# Designing a minibinder against Cas2

The target is the bacterial CRISPR-associated endoribonuclease Cas2 2.

Target sequence: MRLPYLVCYDISDEGRLNRVYRFMKGKGFHIQYSVFYCILTDVELKEMKAEILKLIHSRYDDVRIYPLPNNSLVAVLGVGDRIPDGVEVFY

Starting binder sequence: PEYLIVVATYPADEVTEEEAKELAEEEARKLGDVELEGAEVWYQKRKNHYLYIGIFRFRGEASQ

All structures and binding effects here are computed predictions that experiments would have to confirm.

## Tyrosine 3 to asparagine, glutamine 44 to histidine

The predicted consequence of these two binder changes is weaker binding. In the binder's first strand, Asn3 keeps tyrosine's contacts and adds a hydrogen bond to the backbone of target Asn70. In the second strand, however, His44 loses glutamine's bond to the backbone of target Tyr9, and binder Arg46 loses its backbone bond to target Asp10. These losses may outweigh the gain. The starting design remains the template, the best design so far, on which each mutant is built and against which it is judged.

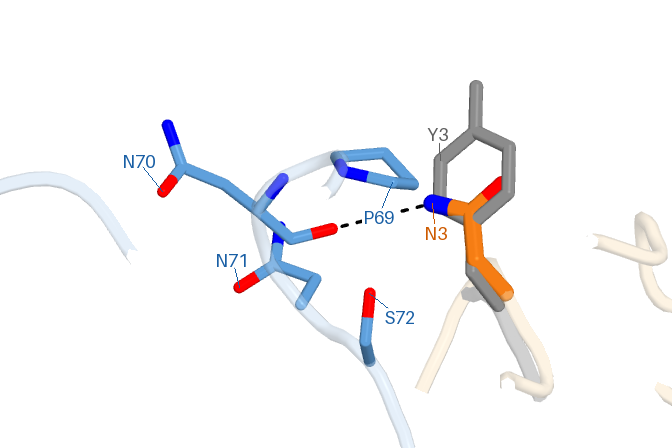
Tyrosine 3 to asparagine near target Pro69, Asn70, Asn71 and Ser72, with the old side chain gray, the new one orange and target residues blue. The close-ups each come from a single predicted structure, whose polar contacts are dashed; the text goes by what most predictions agree on, which may be fewer bonds.

## Glutamate 2 to lysine, valine 6 to alanine

Consider this pair, which is predicted to improve binding. Lys2, in the binder's opening loop, reverses the charge but keeps the same packing and backbone bond with target Asn71. In the first strand, Val6 rests against target Leu77, whereas the smaller Ala6 only grazes it. The contacts do not explain the gain. This mutant becomes the template.

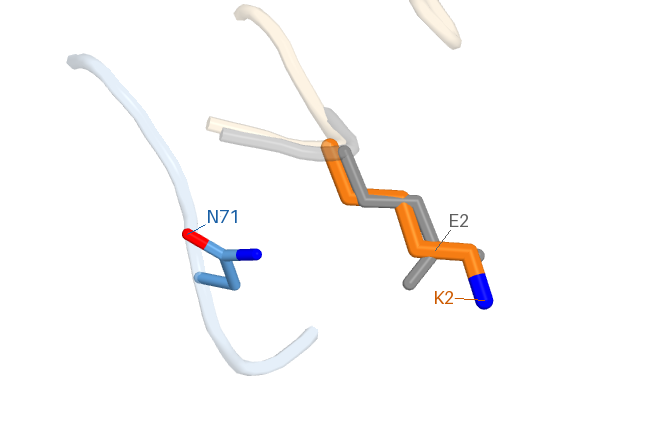
Glutamate 2 to lysine beside target Asn71.

## Alanine 8 to arginine, glutamate 40 to tyrosine

The modelled effect on binding is strongly detrimental. Arg8 still meets target Leu77, but its neighbor Thr9 loses hydrogen bonds to target Gln32 and Val79. In the second strand, uncharged Tyr40 keeps the packing on target Tyr66 but gives up glutamate's hydrogen bond to it and the salt bridge with target Arg64. Either disruption could be costly, and neither change is kept.

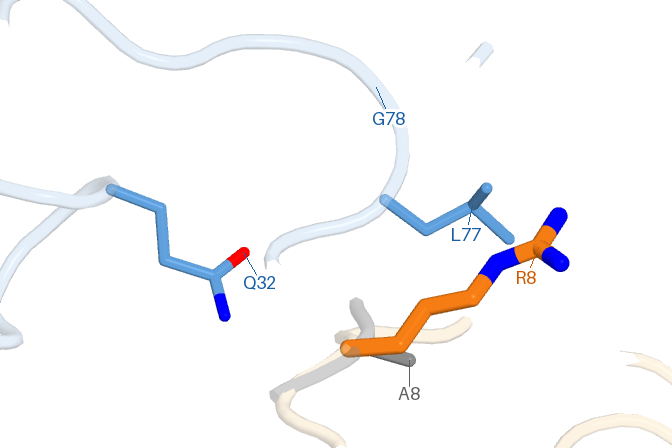
Alanine 8 to arginine near target Gln32, Leu77 and Gly78.

## Lysine 2 to phenylalanine, tyrosine 3 to methionine

The prediction for this mutant is very unfavorable for binding. Phe2 leaves target Asn71 for Leu73. Met3 still lies against target Pro69 and Ser72, but both positions lose their backbone bonds to Asn71. The end of the strand pairing between the two proteins appears to fray, and the template stands.

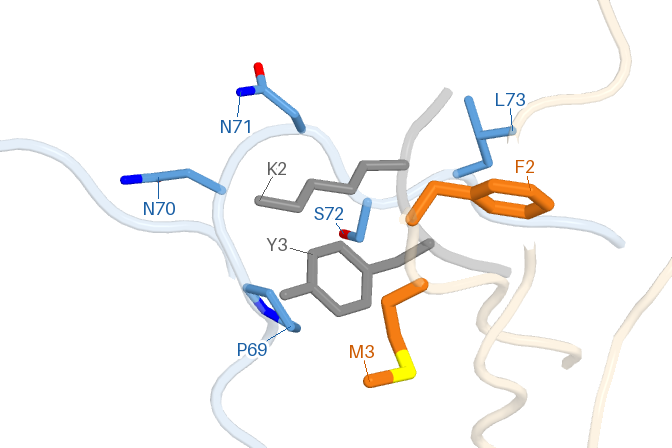
Lysine 2 to phenylalanine and tyrosine 3 to methionine along target Pro69 to Leu73.

## Proline 1 to glutamate, leucine 4 to isoleucine

This mutant is classed as reducing predicted affinity. Binder Pro1 and Leu4 both cover the hydrophobic side chain of target Leu73. Glu1 instead makes a backbone bond to target Asn71, while Lys2 loses its own, and Ile4, branched closer to the backbone, hardly reaches Leu73. Uncovering that leucine is a plausible cost. Both changes are dropped.

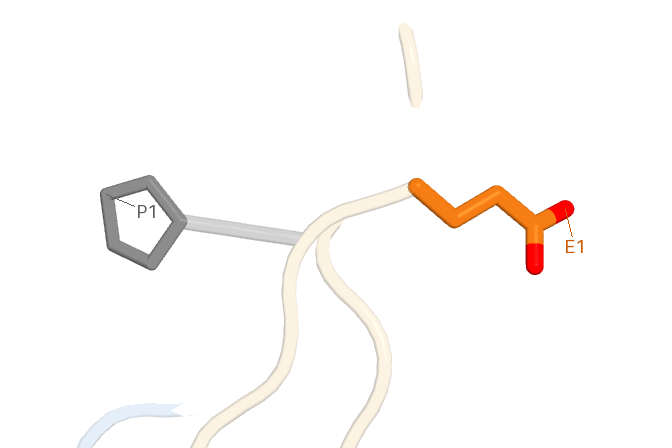
Proline 1 to glutamate, with the old binder laid onto the new pose and no target residue close enough to draw.

## Tyrosine 10 to glutamate, glutamate 27 to aspartate

The expected consequence is weakened binding. Asp27, in the binder's helix, still contacts target Leu77. Late in the first strand, Glu10 largely gives up the contact that tyrosine makes with target Gly78, and Thr9 loses its backbone bond to target Val79. A flat ring may suit this glycine better than a carboxylate does. The template is unchanged.

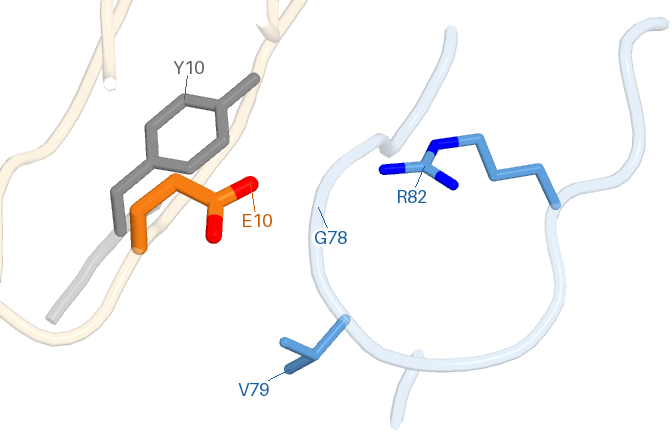
Tyrosine 10 to glutamate near target Gly78, Val79 and Arg82.

## Proline 1 to valine, lysine 2 to alanine

These changes tend to worsen binding in the model. Val1 keeps proline's contact with target Leu73 and adds Ser72. Ala2 retains the backbone bond to target Asn71 but no longer packs against it. Losing lysine's reach or proline's rigidity might be responsible, and the mutant is set aside.

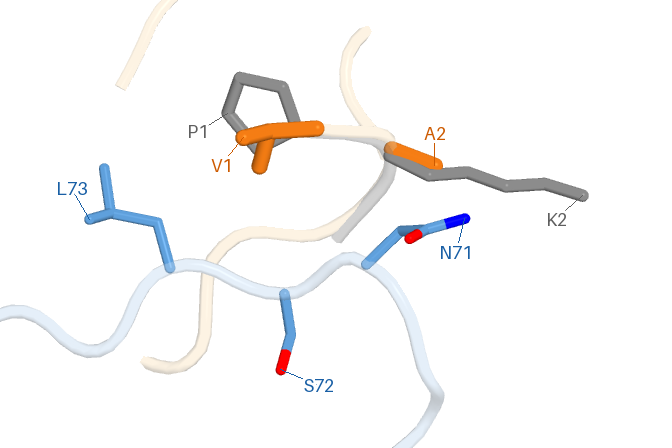
Proline 1 to valine and lysine 2 to alanine beside target Asn71, Ser72 and Leu73.

## Leucine 4 to histidine, tyrosine 43 to asparagine

The predicted effect on binding is severely detrimental. The more polar His4 contacts target Ala75 in place of Leu73, removing a leucine-to-leucine contact. In the second strand, Tyr43 only brushes target Asp10 and Asn43 has no lasting partner, so any cost there may lie in the binder's own fold. Neither change carries forward.

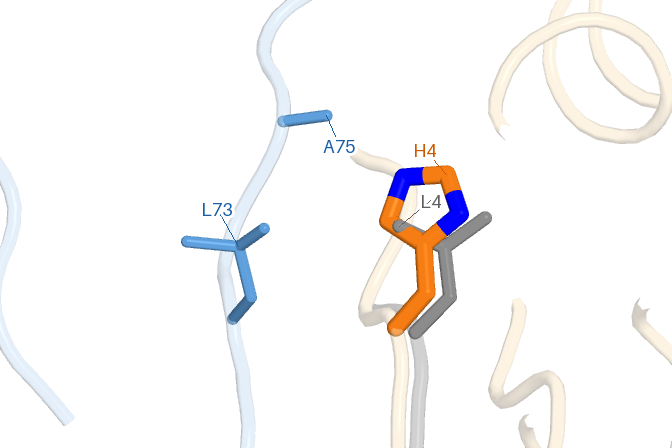
Leucine 4 to histidine near target Leu73 and Ala75.

## Lysine 47 to alanine, isoleucine 53 to phenylalanine

The binding estimate for this pair is highly unfavorable. Ala47, in a binder loop, lacks the long chain that lysine lays against target Tyr33. In the third strand, Phe53 extends isoleucine's contact with target Tyr66 to Leu6 and Leu68. Touching more residues need not mean fitting better, since the ring may crowd them. The template stays.

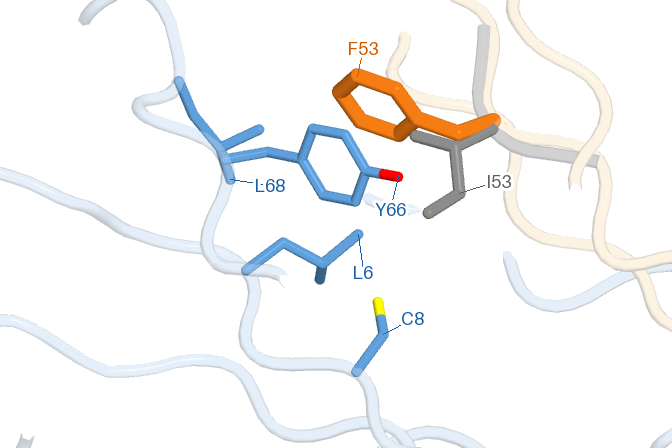
Isoleucine 53 to phenylalanine among target Leu6, Cys8, Tyr66 and Leu68.

## Tyrosine 3 to phenylalanine, valine 7 to tyrosine

This mutant ranks as strongly affinity-reducing in the model. Phe3 preserves tyrosine's contacts. Tyr7 keeps valine's backbone bonds and its contact with target Val35, and also reaches Gln32 and Val76. Yet binder Thr9 loses its hydrogen bond to target Gln32, Pro11 leaves target Val79, and Gln44 releases target Tyr9. The bulky ring may displace its surroundings. Both changes are discarded.

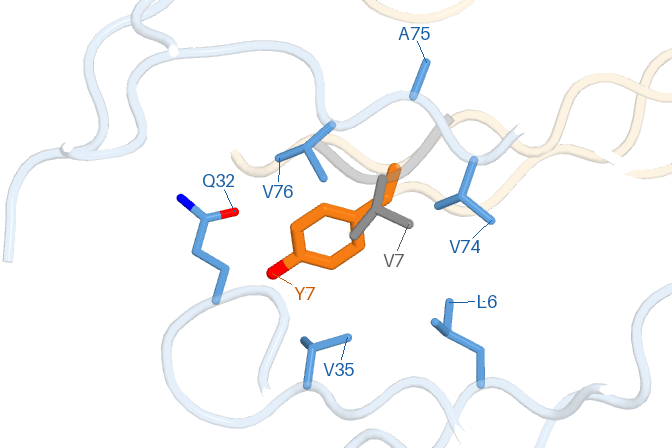
Valine 7 to tyrosine near target Gln32, Val35 and Val76.

## Arginine 46 to valine, isoleucine 55 to asparagine

The computed consequence is weaker binding. In the binder loop, Val46 keeps the backbone bond to target Asp10 and packs nearby, but loses arginine's hydrogen bond to target Ser12 and its reach to Leu17. In the third strand, polar Asn55 scarcely meets target Pro69, whose nonpolar ring isoleucine covers. Either loss could matter, and the template is retained.

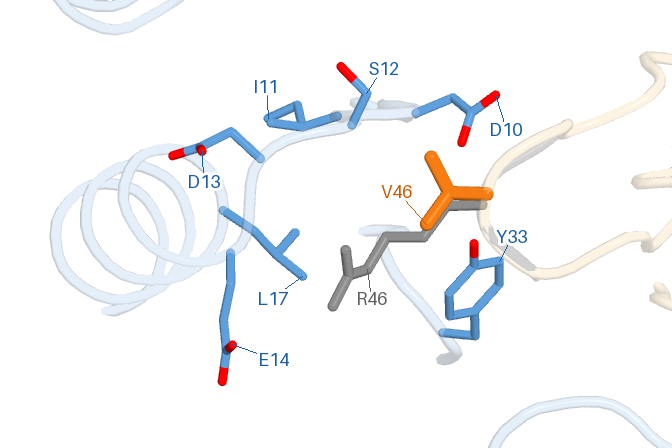
Arginine 46 to valine near target Asp10, Ser12 and Leu17.

## Leucine 51 to valine, isoleucine 53 to tyrosine

Consider these third-strand changes, which are expected to worsen binding greatly. Leu51 spans target Cys8 and Val35, while the shorter Val51 only skims Val35. Tyr53, like phenylalanine before it, adds target Leu6 and Leu68 to the Tyr66 contact. The pair may leave a gap in one place and too much bulk in another. It is not kept.

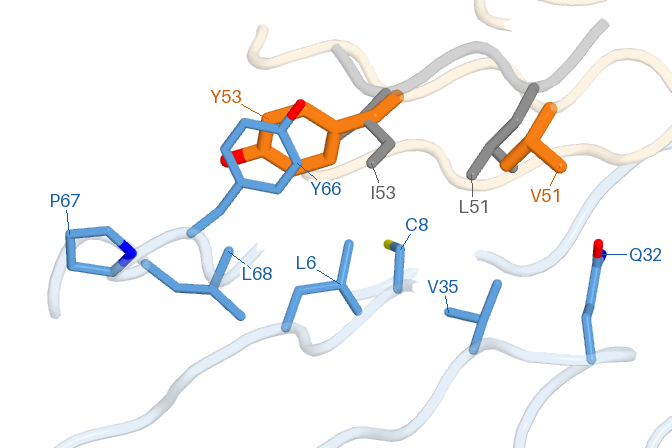
Leucine 51 to valine and isoleucine 53 to tyrosine near target Leu6, Cys8, Val35, Tyr66 and Leu68.

## Leucine 31 to tyrosine, glutamate 40 to aspartate

The predicted effect on binding is favorable. From the binder's helix, Leu31 hardly reaches the target, whereas Tyr31 lies across its Leu73, Ala75 and Leu77. Asp40, though shorter than glutamate, keeps the salt bridge with target Arg64 and the hydrogen bond to Tyr66. Binder Trp42 also gains a bond to Tyr66, and Ile53 now meets target Cys8. Better hydrophobic cover and a closer polar fit could both contribute. This mutant becomes the template.

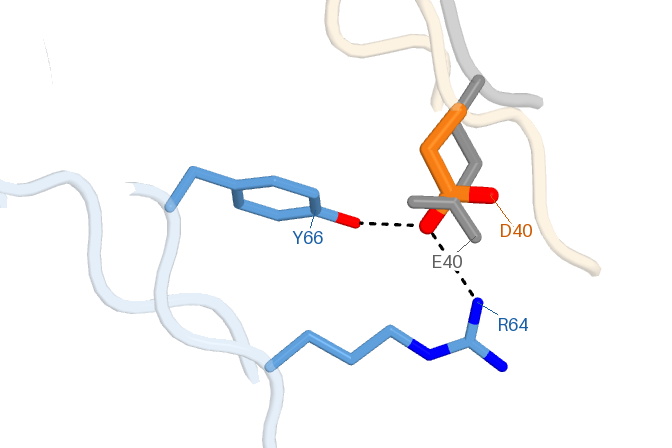
Glutamate 40 to aspartate beside target Arg64 and Tyr66.

## Valine 7 to tyrosine, tyrosine 31 to isoleucine

The prediction here is very unfavorable for binding. Tyr7 adds a contact with target Cys8, but Thr9 again loses its bond to target Gln32, and Ile5 leaves target Ser72 and Val74. Ile31 makes only faint contact with the patch that tyrosine covers. Crowding at position 7 and lost cover at 31 are both plausible causes. The template holds.

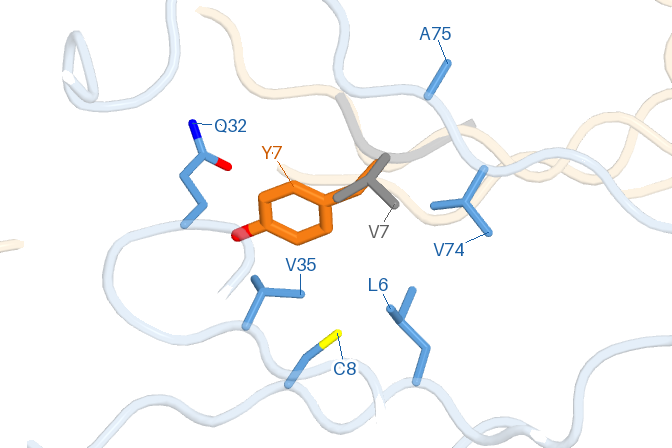
Valine 7 to tyrosine near target Cys8, Gln32 and Val35.

## Isoleucine 5 to phenylalanine, valine 7 to serine

This mutant is classed as sharply lowering predicted affinity. Both positions keep their backbone bonds, but Phe5 trades target Ser72 and Val74 for Leu6 and Tyr66. Ser7 forms a hydrogen bond to target Gln32 while giving up valine's packing there and on Val35. Strand pairing alone seems insufficient without well-fitted side chains. Neither change is adopted.

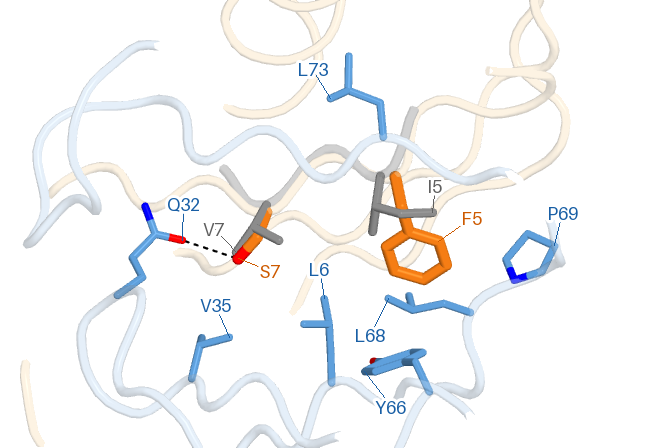
Isoleucine 5 to phenylalanine and valine 7 to serine near target Leu6, Gln32, Val35, Tyr66 and Leu68.

## Leucine 4 to glutamine, isoleucine 53 to arginine

The modelled consequence is much weaker binding. Gln4, like histidine earlier, leaves target Leu73 for Ala75, and the binder's first two residues lose their hold on target Leu73 and Asn71. Arg53 stays against target Leu6 and Tyr66 but loses Cys8, and its charge probably suits this nonpolar surface poorly. The template is unchanged.

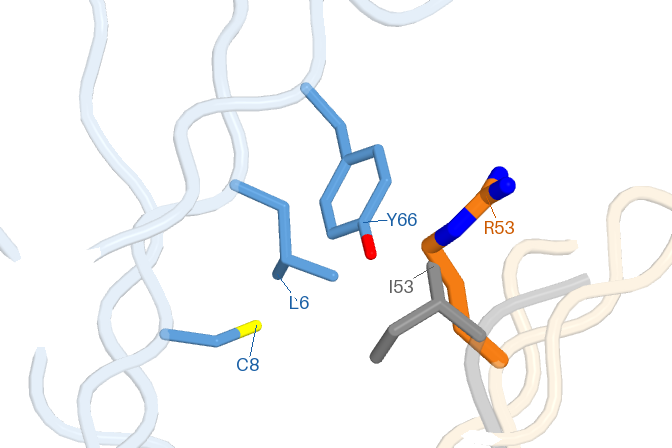
Isoleucine 53 to arginine near target Leu6, Cys8 and Tyr66.

## Tyrosine 10 to arginine, tyrosine 31 to tryptophan

These changes are predicted to worsen binding markedly. Arg10 shifts from target Gly78 to Val79, and Trp31, although larger than tyrosine, covers target Leu73 and Ala75 but misses Leu77. Binder Thr9 loses its backbone bonds to Leu77 and Val79, suggesting that this end of the strand peels away. The mutant is dropped.

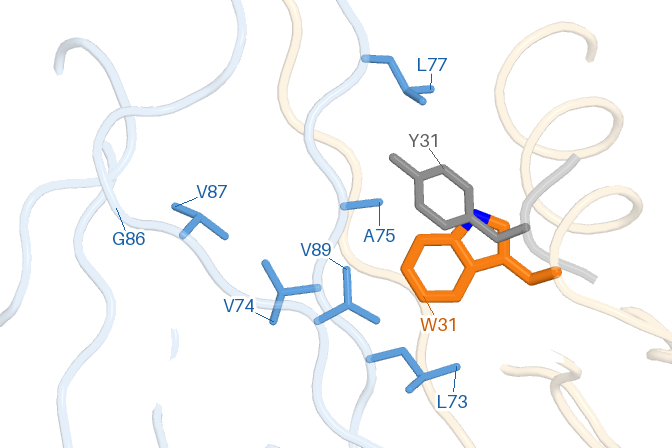
Tyrosine 31 to tryptophan near target Leu73, Ala75 and Leu77.

## Alanine 6 to valine, tyrosine 31 to leucine

The computed effect of restoring these two starting residues is strongly detrimental to binding. Val6 regains its contact with target Leu77, but Leu31 only grazes target Ala75, and binder Pro1 and Lys2 let go of target Leu73 and Asn71. This fits a useful role for Tyr31, though the paired change prevents a firm assignment. The template stays.

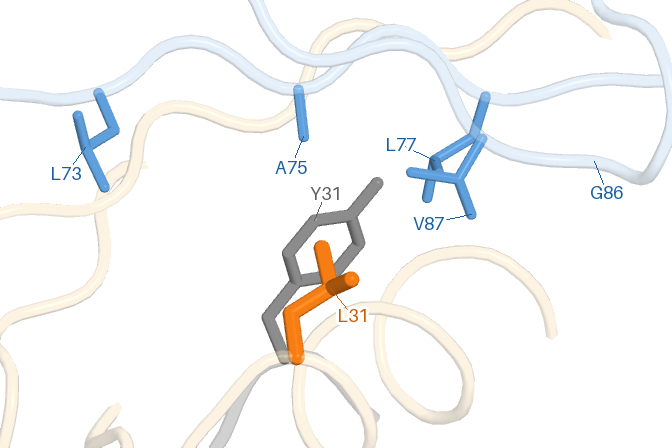
Tyrosine 31 to leucine near target Leu73, Ala75 and Leu77.

## Alanine 8 to threonine, isoleucine 55 to leucine

The binding forecast for this pair is highly unfavorable. Leu55 keeps isoleucine's contact with target Pro69. Thr8 adds a hydrogen bond to the backbone of target Leu77, but Thr9 loses its bonds to target Gln32, Leu77 and Val79. As with arginine, a larger residue at position 8 may disturb its neighbor. Neither change is kept.

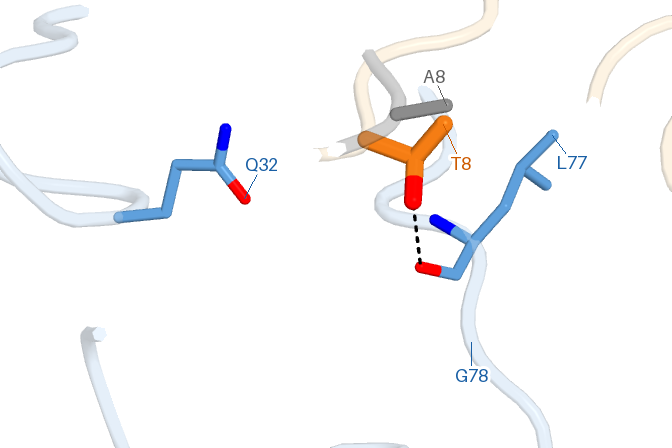
Alanine 8 to threonine near target Gln32, Leu77 and Gly78.

## The final design

The best design carries glutamate 2 to lysine, valine 6 to alanine, leucine 31 to tyrosine and glutamate 40 to aspartate. It is predicted to bind far better than the starting design, and its interface is modelled with confidence.

Final binder sequence: PKYLIAVATYPADEVTEEEAKELAEEEARKYGDVELEGADVWYQKRKNHYLYIGIFRFRGEASQ

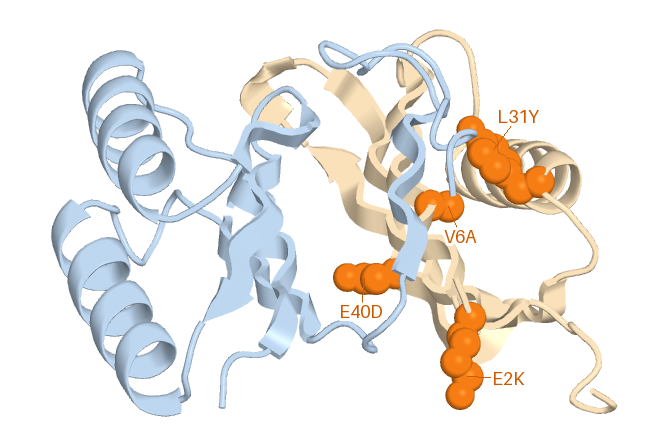
The final complex, with the target pale blue, the binder pale orange and side chains that differ from the start as orange spheres.

## What this target wants from a binder

Because every change comes paired with another, preferences at single positions are inferences. The predictions favor a first strand whose backbone pairs with the target from Asn71 to Val79. Along it, they favor compact hydrophobic residues at binder positions 5 and 7, alanine at 6 and 8, Thr9 bonded to target Gln32, and Tyr10 against target Gly78. Binder Pro1, Leu4 and Tyr31 cover target Leu73, with Tyr31 extending over Ala75 and Leu77.

Elsewhere, the predictions favor an acid at binder position 40 facing target Arg64 and Tyr66, with Trp42 packed alongside. Binder Gln44 and Arg46 supply hydrogen bonds around target Tyr9 to Ser12, and aliphatic residues at 51, 53 and 55 meet the target's nonpolar surface.

The models argue against aromatic bulk at binder positions 5, 7 and 53, polar replacements at 4, 7, 53 and 55, and enlarging position 8. Above all, they disfavor new contacts that come at the expense of backbone bonds at either end of the paired strand.